Designing a nanobody against a PqqD family protein

The target is a PqqD family protein from Pseudomonadota: MPVLQDSSVLALSEGVSYQSLGEGEGGVVLHIESGQLFTCNDTTSAFLSAIDGRRSFQELVRTLLEMFDVSEEKLRSDLIALAEQLQQEGIVTIQ

The starting nanobody, numbered sequentially along its chain, is: QVQLQESGGGLVQAGGSLTLSCAVSGLTFKILLNGWFRQAPGKEREFVAAIISSGGFQYYTDSVKGRFTISRDNAKNTVFLQMNSLKPEDTAVYYCAALIRDEDKEDEPLVRLAYWGQGTQVTVSS

The two are predicted to dock like this:
């Protein structure tokens, strides 16, 4: 499993669908080929919404920092853990 | 506390149709997504279809697209799977699943759900 770096570019894995449930309502993730279904919180929803296969992890951090009232240090720590979890579940890949 | 009960399974000839129903009950809950899965003998359970309870987003595995339709009656907390043009390969136990908003896990980044029904057998004969 590749190690996440600030320059890493993230993409949703093939066959993964993400759907927002509305502002403040989080979202759902569907991995069709594996049949895995997840609910996710607002931070994960915002993170998945910002992934476009072109933005680096550092750019994703900057994008989410504008949306949440939190220190950059705390946000980075949370997003590193989140990205690693999403990789483990096959939801996100590093390109 | 959340209970799911499937009905509508049975024996049907190839090319035929069946409608599965899944009644969802419980004390208090908010359903975010309903799904249907199936498991044939000797195989792992596989995804069939899902519907987001808030709207018109529906998902299907490739082998059932165009033949199966998932729908939901929000007033009755019931989800349906209309199965047309059935094939022997569709023979399986069909399970209903639900993703529920759990107040104790609202802050969790990613929660793998499900509440599952007991299953209903669908047998398609040639």
């Amino acid at each position: 499993m590749p190690v996440l770096q600030d320059s890493s570019v993230l993409a949703l894995s093939e066959g993964v669908s993400y759907q927002s449930l509305g502002e403040g309502e989080g979202g759902v993730v569907l991995h069709i080929e594996s049949g895995q279904l997840f609910t996710c919180n607002d931070t994960t929803s915002a993170f998945l919404s910002a992934i476009d296969g072109r933005r680096s992890f550092q750019e994703l951090v900057r994008t989410l920092l504008e949306m949440f009232d939190v220190s950059e240090e705390k946000l980075r720590s949370d997003l590193i853990a989140l990205a690693e979890q999403l990789q483990q579940e096959g939801i996100v890949t590093i390109q | 506390q959340v209970q799911l009960q499937e009905s509508g399974g049975g024996l049907v000839q190839a090319g035929g149709s069946l409608t599965l129903s899944c009644a969802v009950s419980g004390l208090t809950f908010k359903i975010l997504l309903n799904g249907w899965f199936r498991q044939a003998p000797g195989k792992e359970r596989e995804f069939v279809a899902a519907i987001i309870s808030s709207g018109g987003f529906q998902y299907y595995t490739d082998s059932v697209k165009g033949r199966f339709t998932i729908s939901r009656d929000n007033a009755k907390n019931t989800v349906f799977l209309q199965m047309n043009s059935l094939k022997p390969e569709d023979t399986a136990v069909y399970y209903c699943a639900a993703l529920i908003r759990d107040e104790d896990k609202e802050d969790e980044p990613l929660v793998r759900l499900a509440y599952w029904g007991q299953g209903t057998q669908v047998t398609v004969s040639s």

None of these binders has been made or assayed; all structures and outcomes are predictions.

What do the binder mutations R101F and L110F do? The variant is inferior by the score, so the starting design remains the template. R101 in CDR3 forms a salt bridge and a hydrogen bond with target E25, and phenylalanine can form neither. F110 reaches target C40 and L82 but gives up I91, so either change could be responsible.

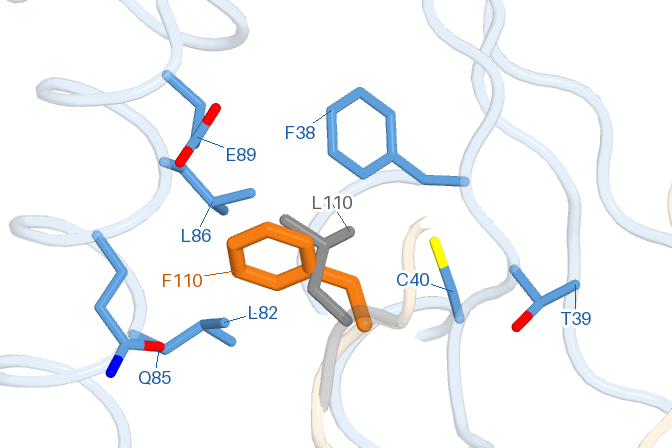
L110F beside target F38, L82 and L86, with the old side chain gray, the new one orange and target residues blue. Dashes in these pictures mark polar contacts in a single prediction; the discussion ignores those that don't recur across predictions.

How do L33Q and L113N fare? By the score, they are inferior to the template. L33 in CDR1 rests against target V28 and L37, whereas glutamine keeps only V28, which binder I52 no longer reaches. Position 113 stays peripheral. Polar amides probably suit this hydrophobic patch poorly.

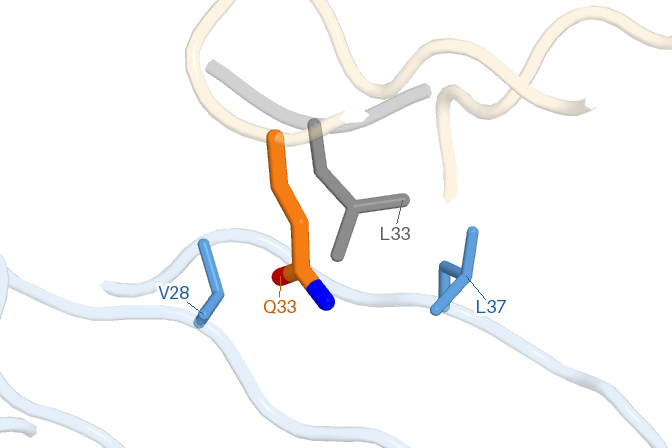
L33Q beside target V28 and L37.

What about L32A with F57I? This variant is superior by the score and becomes the template. L32 in CDR1 lies against target L21 and T39, which alanine only grazes, while position 57 in CDR2 keeps its contact with target Q19. The contacts do not explain the gain.

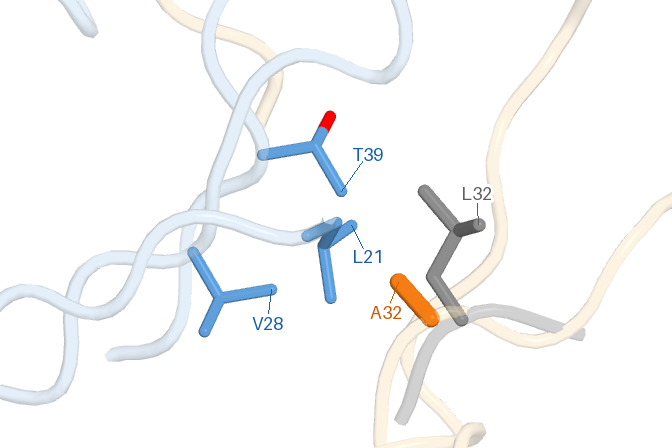
L32A near target L21, V28 and T39.

What happens with L110R and R112T? The result is far inferior by the score, and the complex cannot be reliably modelled. In the template, L110 nestles among target F38, Q85, L86 and I91, and R112 pairs with target E89. Putting a charge in a largely hydrophobic site while removing a salt bridge is a plausible cause.

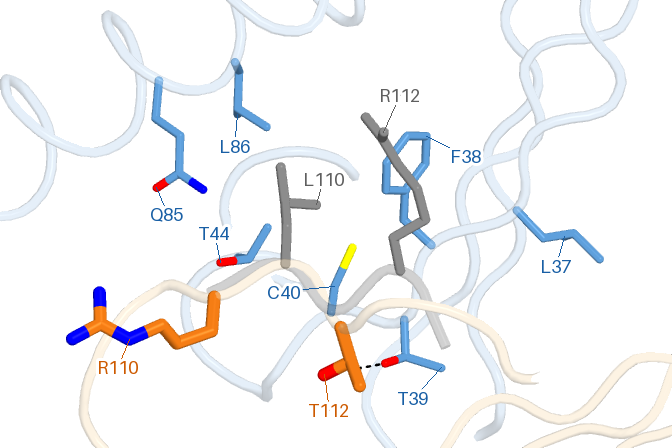
L110R and R112T with target F38, Q85 and L86.

Do Y59F and I100V make a difference? The pair is superior by the score and enters the template. Either ring at 59 lies against target S17 and L30, and either residue at 100 just brushes target T39. The benefit may be indirect, since binder K30 gains a salt bridge to target E25 and binder R112 a hydrogen bond to target Q36.

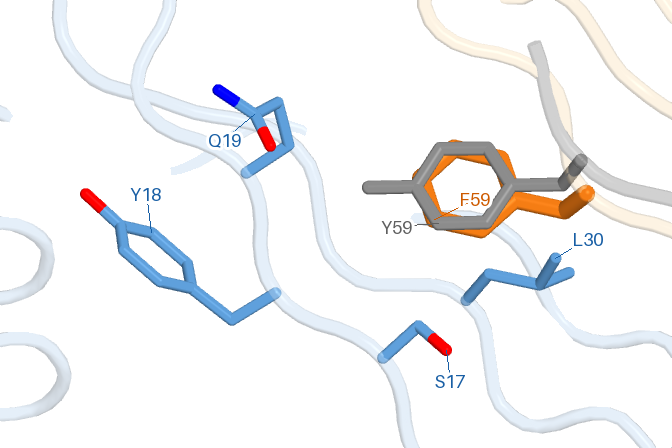
Y59F beside target S17 and L30.

What comes of F59Y with E106A? The variant is about level by the score, and the template stays. Tyrosine keeps the same contacts and position 106 remains at the fringe of target N41, though binder K30 loses its salt bridge. The hydroxyl at 59 seems unimportant, hinting that I100V drove the previous gain.

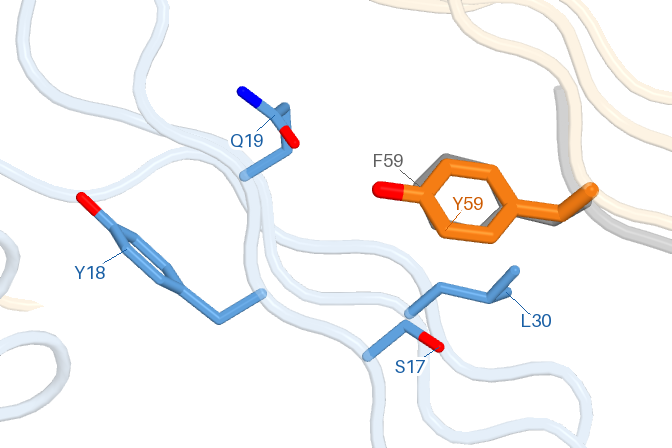
F59Y beside target S17 and L30.

How does the template take L110F and V111I? It becomes far inferior by the score, so neither is kept. Position 111 retains its backbone pairing with target T39, but F110 trades target I91 for E89, and binder D107 loses its hydrogen bond to target N41. The added bulk may shift this stretch of CDR3.

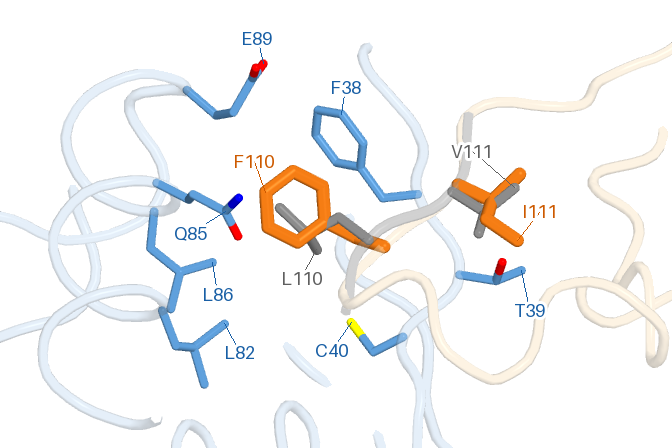
L110F and V111I with target F38, T39 and E89.

What is the effect of I52M and R112W? Together they are far inferior by the score. Methionine extends from target Q19 to L21 and V28, and tryptophan covers target L37 and F38. However, hydrogen bonds to target Q36 and E25 disappear, along with binder K30's salt bridge and binder L33's contact with target L37. The new packing apparently cannot repay these losses.

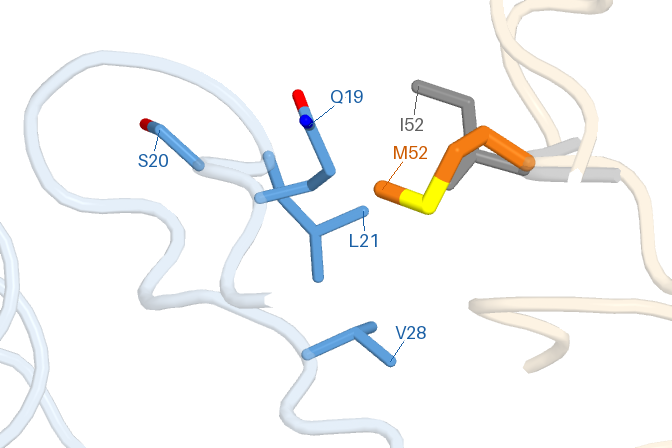
I52M near target Q19, L21 and V28.

And E106D, D107G, E108Q and L110F together? By the score, this variant is far inferior. Q108 keeps a backbone hydrogen bond to target N41, but G107 does not, and F110 again loses target I91 despite gaining other neighbours. Glycine may loosen the loop, and the ring may fit less well than leucine.

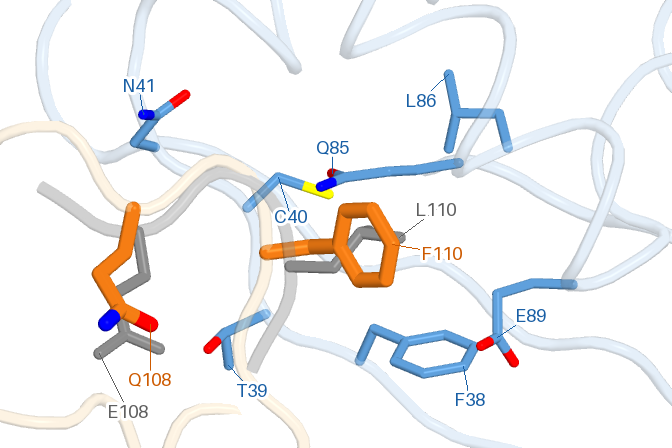
L110F and E108Q with target F38, N41 and L86.

Where do L99G and R112H lead? They give a design far inferior by the score. Binder L99 spans target V28, L37, F38 and T39, so glycine, with no side chain, probably leaves a cavity. Histidine stays against target F38 but drops the hydrogen bond to Q36.

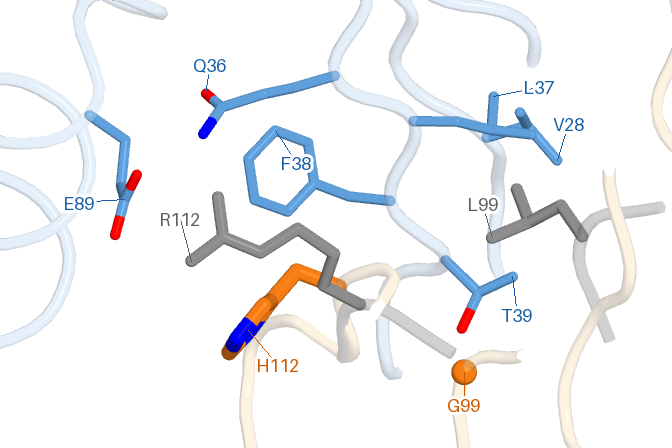
R112H and L99G with target V28, Q36, L37 and F38.

How do F59L and E106S compare with the template? They are roughly equal to it by the score and are not adopted. Leucine only skims target S17, Q19 and L30, and serine, like glutamate, hardly meets target N41. Close packing by a ring at 59 appears dispensable.

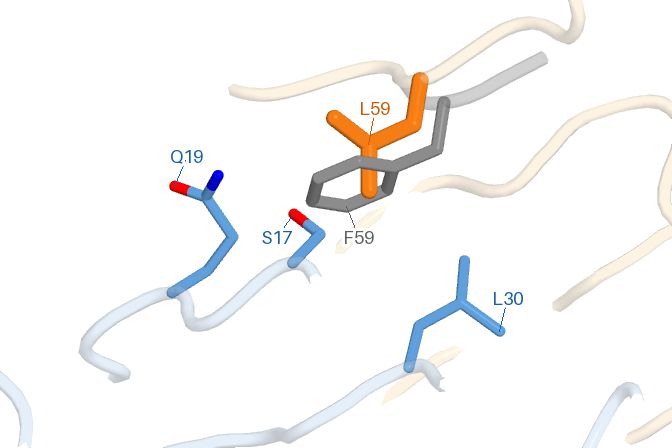
F59L near target S17, Q19 and L30.

What if L99M accompanies R101T? The variant is far inferior by the score. Methionine keeps much of leucine's packing but misses target V28. Threonine, short and uncharged, makes no lasting contact, and target E25 loses its salt bridges to both binder positions 101 and 30. That lost charge pairing probably contributes.

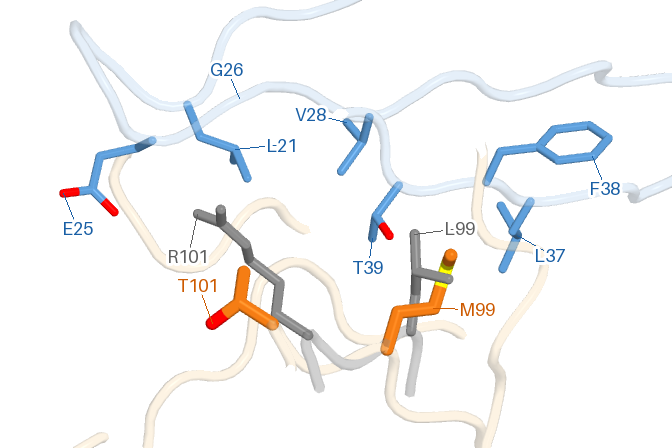
L99M and R101T with target E25, V28 and T39.

What follows from K30D, A32P, L110A and R112T? The combination is far inferior by the score and yields no dependable model of the complex. Aspartate would put a negative charge near target E25, proline restricts the CDR1 backbone, and both CDR3 mutations shorten side chains that cover target F38. Any of these could matter.

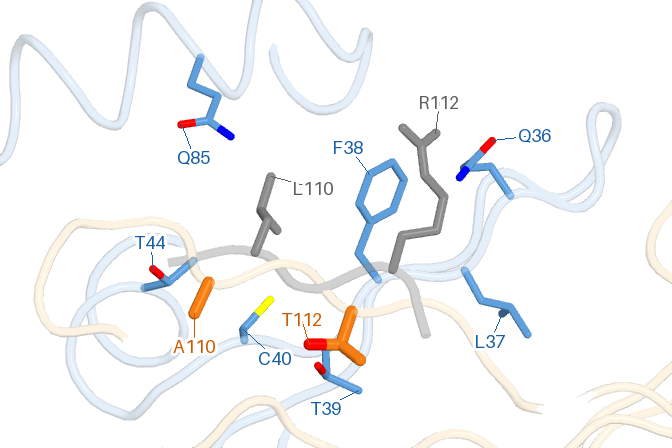
L110A and R112T with target Q36, F38 and Q85.

How about A32P, L33F, E108D and R112K? This set is also far inferior by the score. Lysine exchanges the hydrogen bond to target Q36 for a salt bridge to E89, and F33 moves from target L37 to L21 and V28. D108 loses its bond to target N41, P32 falls out of contact, and binder F59 and L99 lose packing, suggesting a wider disturbance.

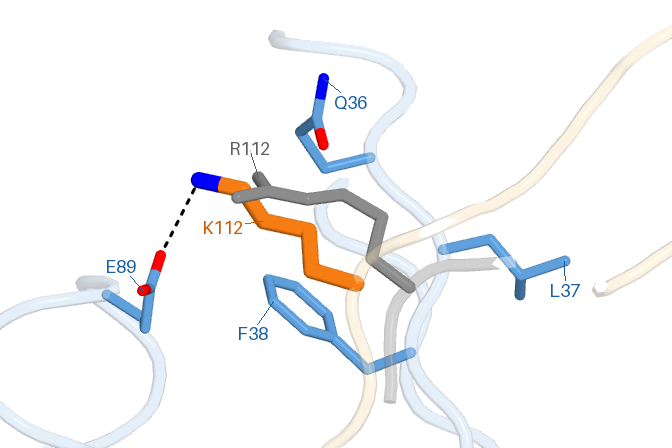
R112K near target Q36, F38 and E89.

What do F59G and P109E bring? The variant is far inferior by the score, and its placement on the target is uncertain. The backbone of binder P109 hydrogen-bonds to target N41 and T44, and proline's rigidity may hold it in position. Glycine also removes the side chain facing target S17 and L30, so the causes cannot be separated.

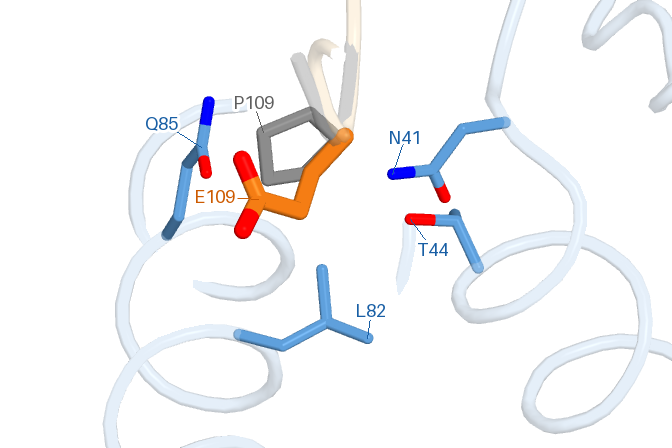
P109E near target N41 and T44.

What results from F59Y, E106A, R112S and A114L? This variant is superior by the score and becomes the template. Serine hydrogen-bonds to the backbone of target L37 in place of arginine's bond to Q36, and still touches F38. Binder V111 gains a hydrogen bond to target T39, and binder L114 lightly meets target L37. Since F59Y with E106A made little difference on the same template, the gain probably comes from R112S, A114L or both.

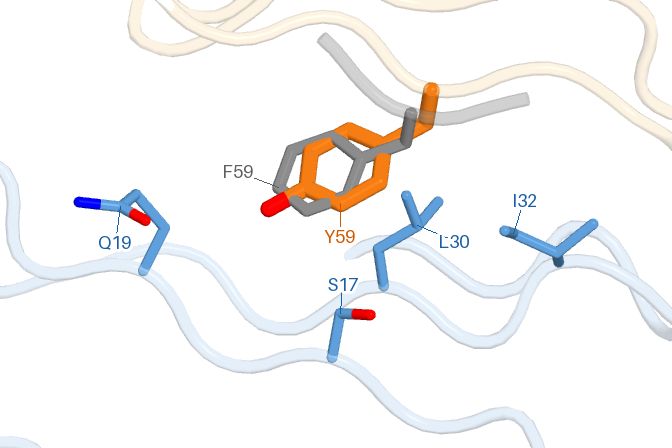
F59Y with target S17, Q19, L30 and I32.

How do L33V, R101L, D107A and S112F turn out? They are far inferior to the template by the score. Leucine at 101 cannot pair with target E25, and phenylalanine loses serine's bond to target L37. V33 shifts from target L37 to V28, while A107 keeps its backbone bond to target N41. The lost polar contacts are a likely part of the cost.

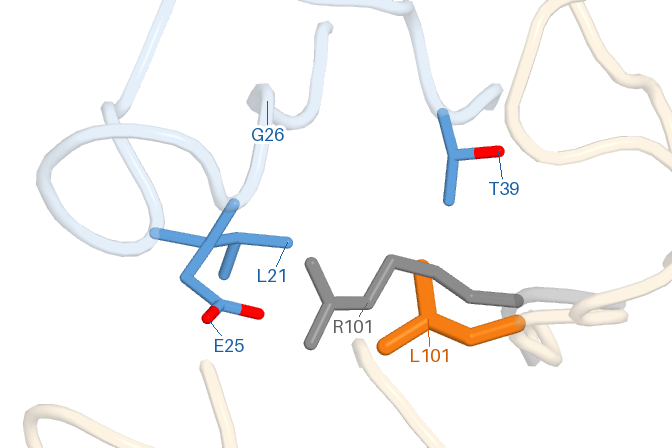
R101L near target L21, E25 and T39.

The best design carries L32A, F57I, I100V, E106A, R112S and A114L, and is far superior to the start by the score. Its interface is confidently predicted, and its sequence is: QVQLQESGGGLVQAGGSLTLSCAVSGLTFKIALNGWFRQAPGKEREFVAAIISSGGIQYYTDSVKGRFTISRDNAKNTVFLQMNSLKPEDTAVYYCAALVRDEDKADEPLVSLLYWGQGTQVTVSS

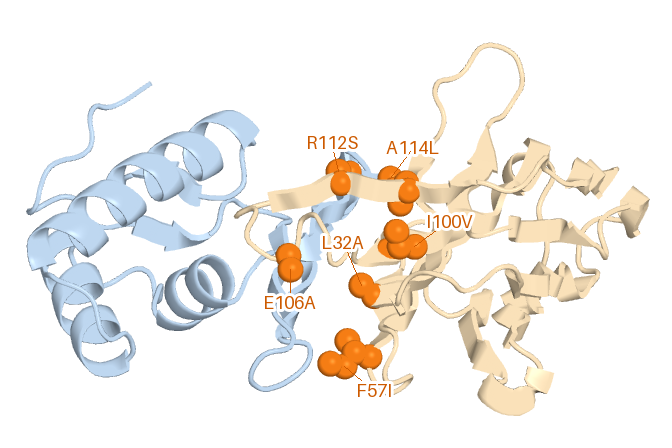
The final complex, with the target pale blue, the binder pale orange and side chains that differ from the start as orange spheres.

What does this target want from a binder? The predictions favor a CDR3 that lays its backbone along target T39 and N41, using positions 107, 109 and 111, with proline at 109. They favor leucine at 99 over target V28 and L37 to T39, and leucine at 110 among target F38, L86 and I91. Positive side chains at 30 and 101 pair with target E25, and serine at 112, accompanied by leucine at 114, bonds to the target backbone. Around these, the binder's hydrophobic L33, F37, F47, I52 and I57 cover target L37, L30, I32 and Q19, although framework F37 and F47 were never varied. Position 59 accepts tyrosine, phenylalanine or leucine, and 106 tolerates small residues.

Because the mutations came in groups, individual preferences are inferences. With that limit, the predictions disfavor aromatic, charged or tiny residues at 110, large rings at 112, glycine at 59, 99 or 107, and replacing binder L33, L99, R101 or P109. They also favor preserving the salt bridges to target E25 and the backbone hydrogen bonds over adding bulk for extra contacts.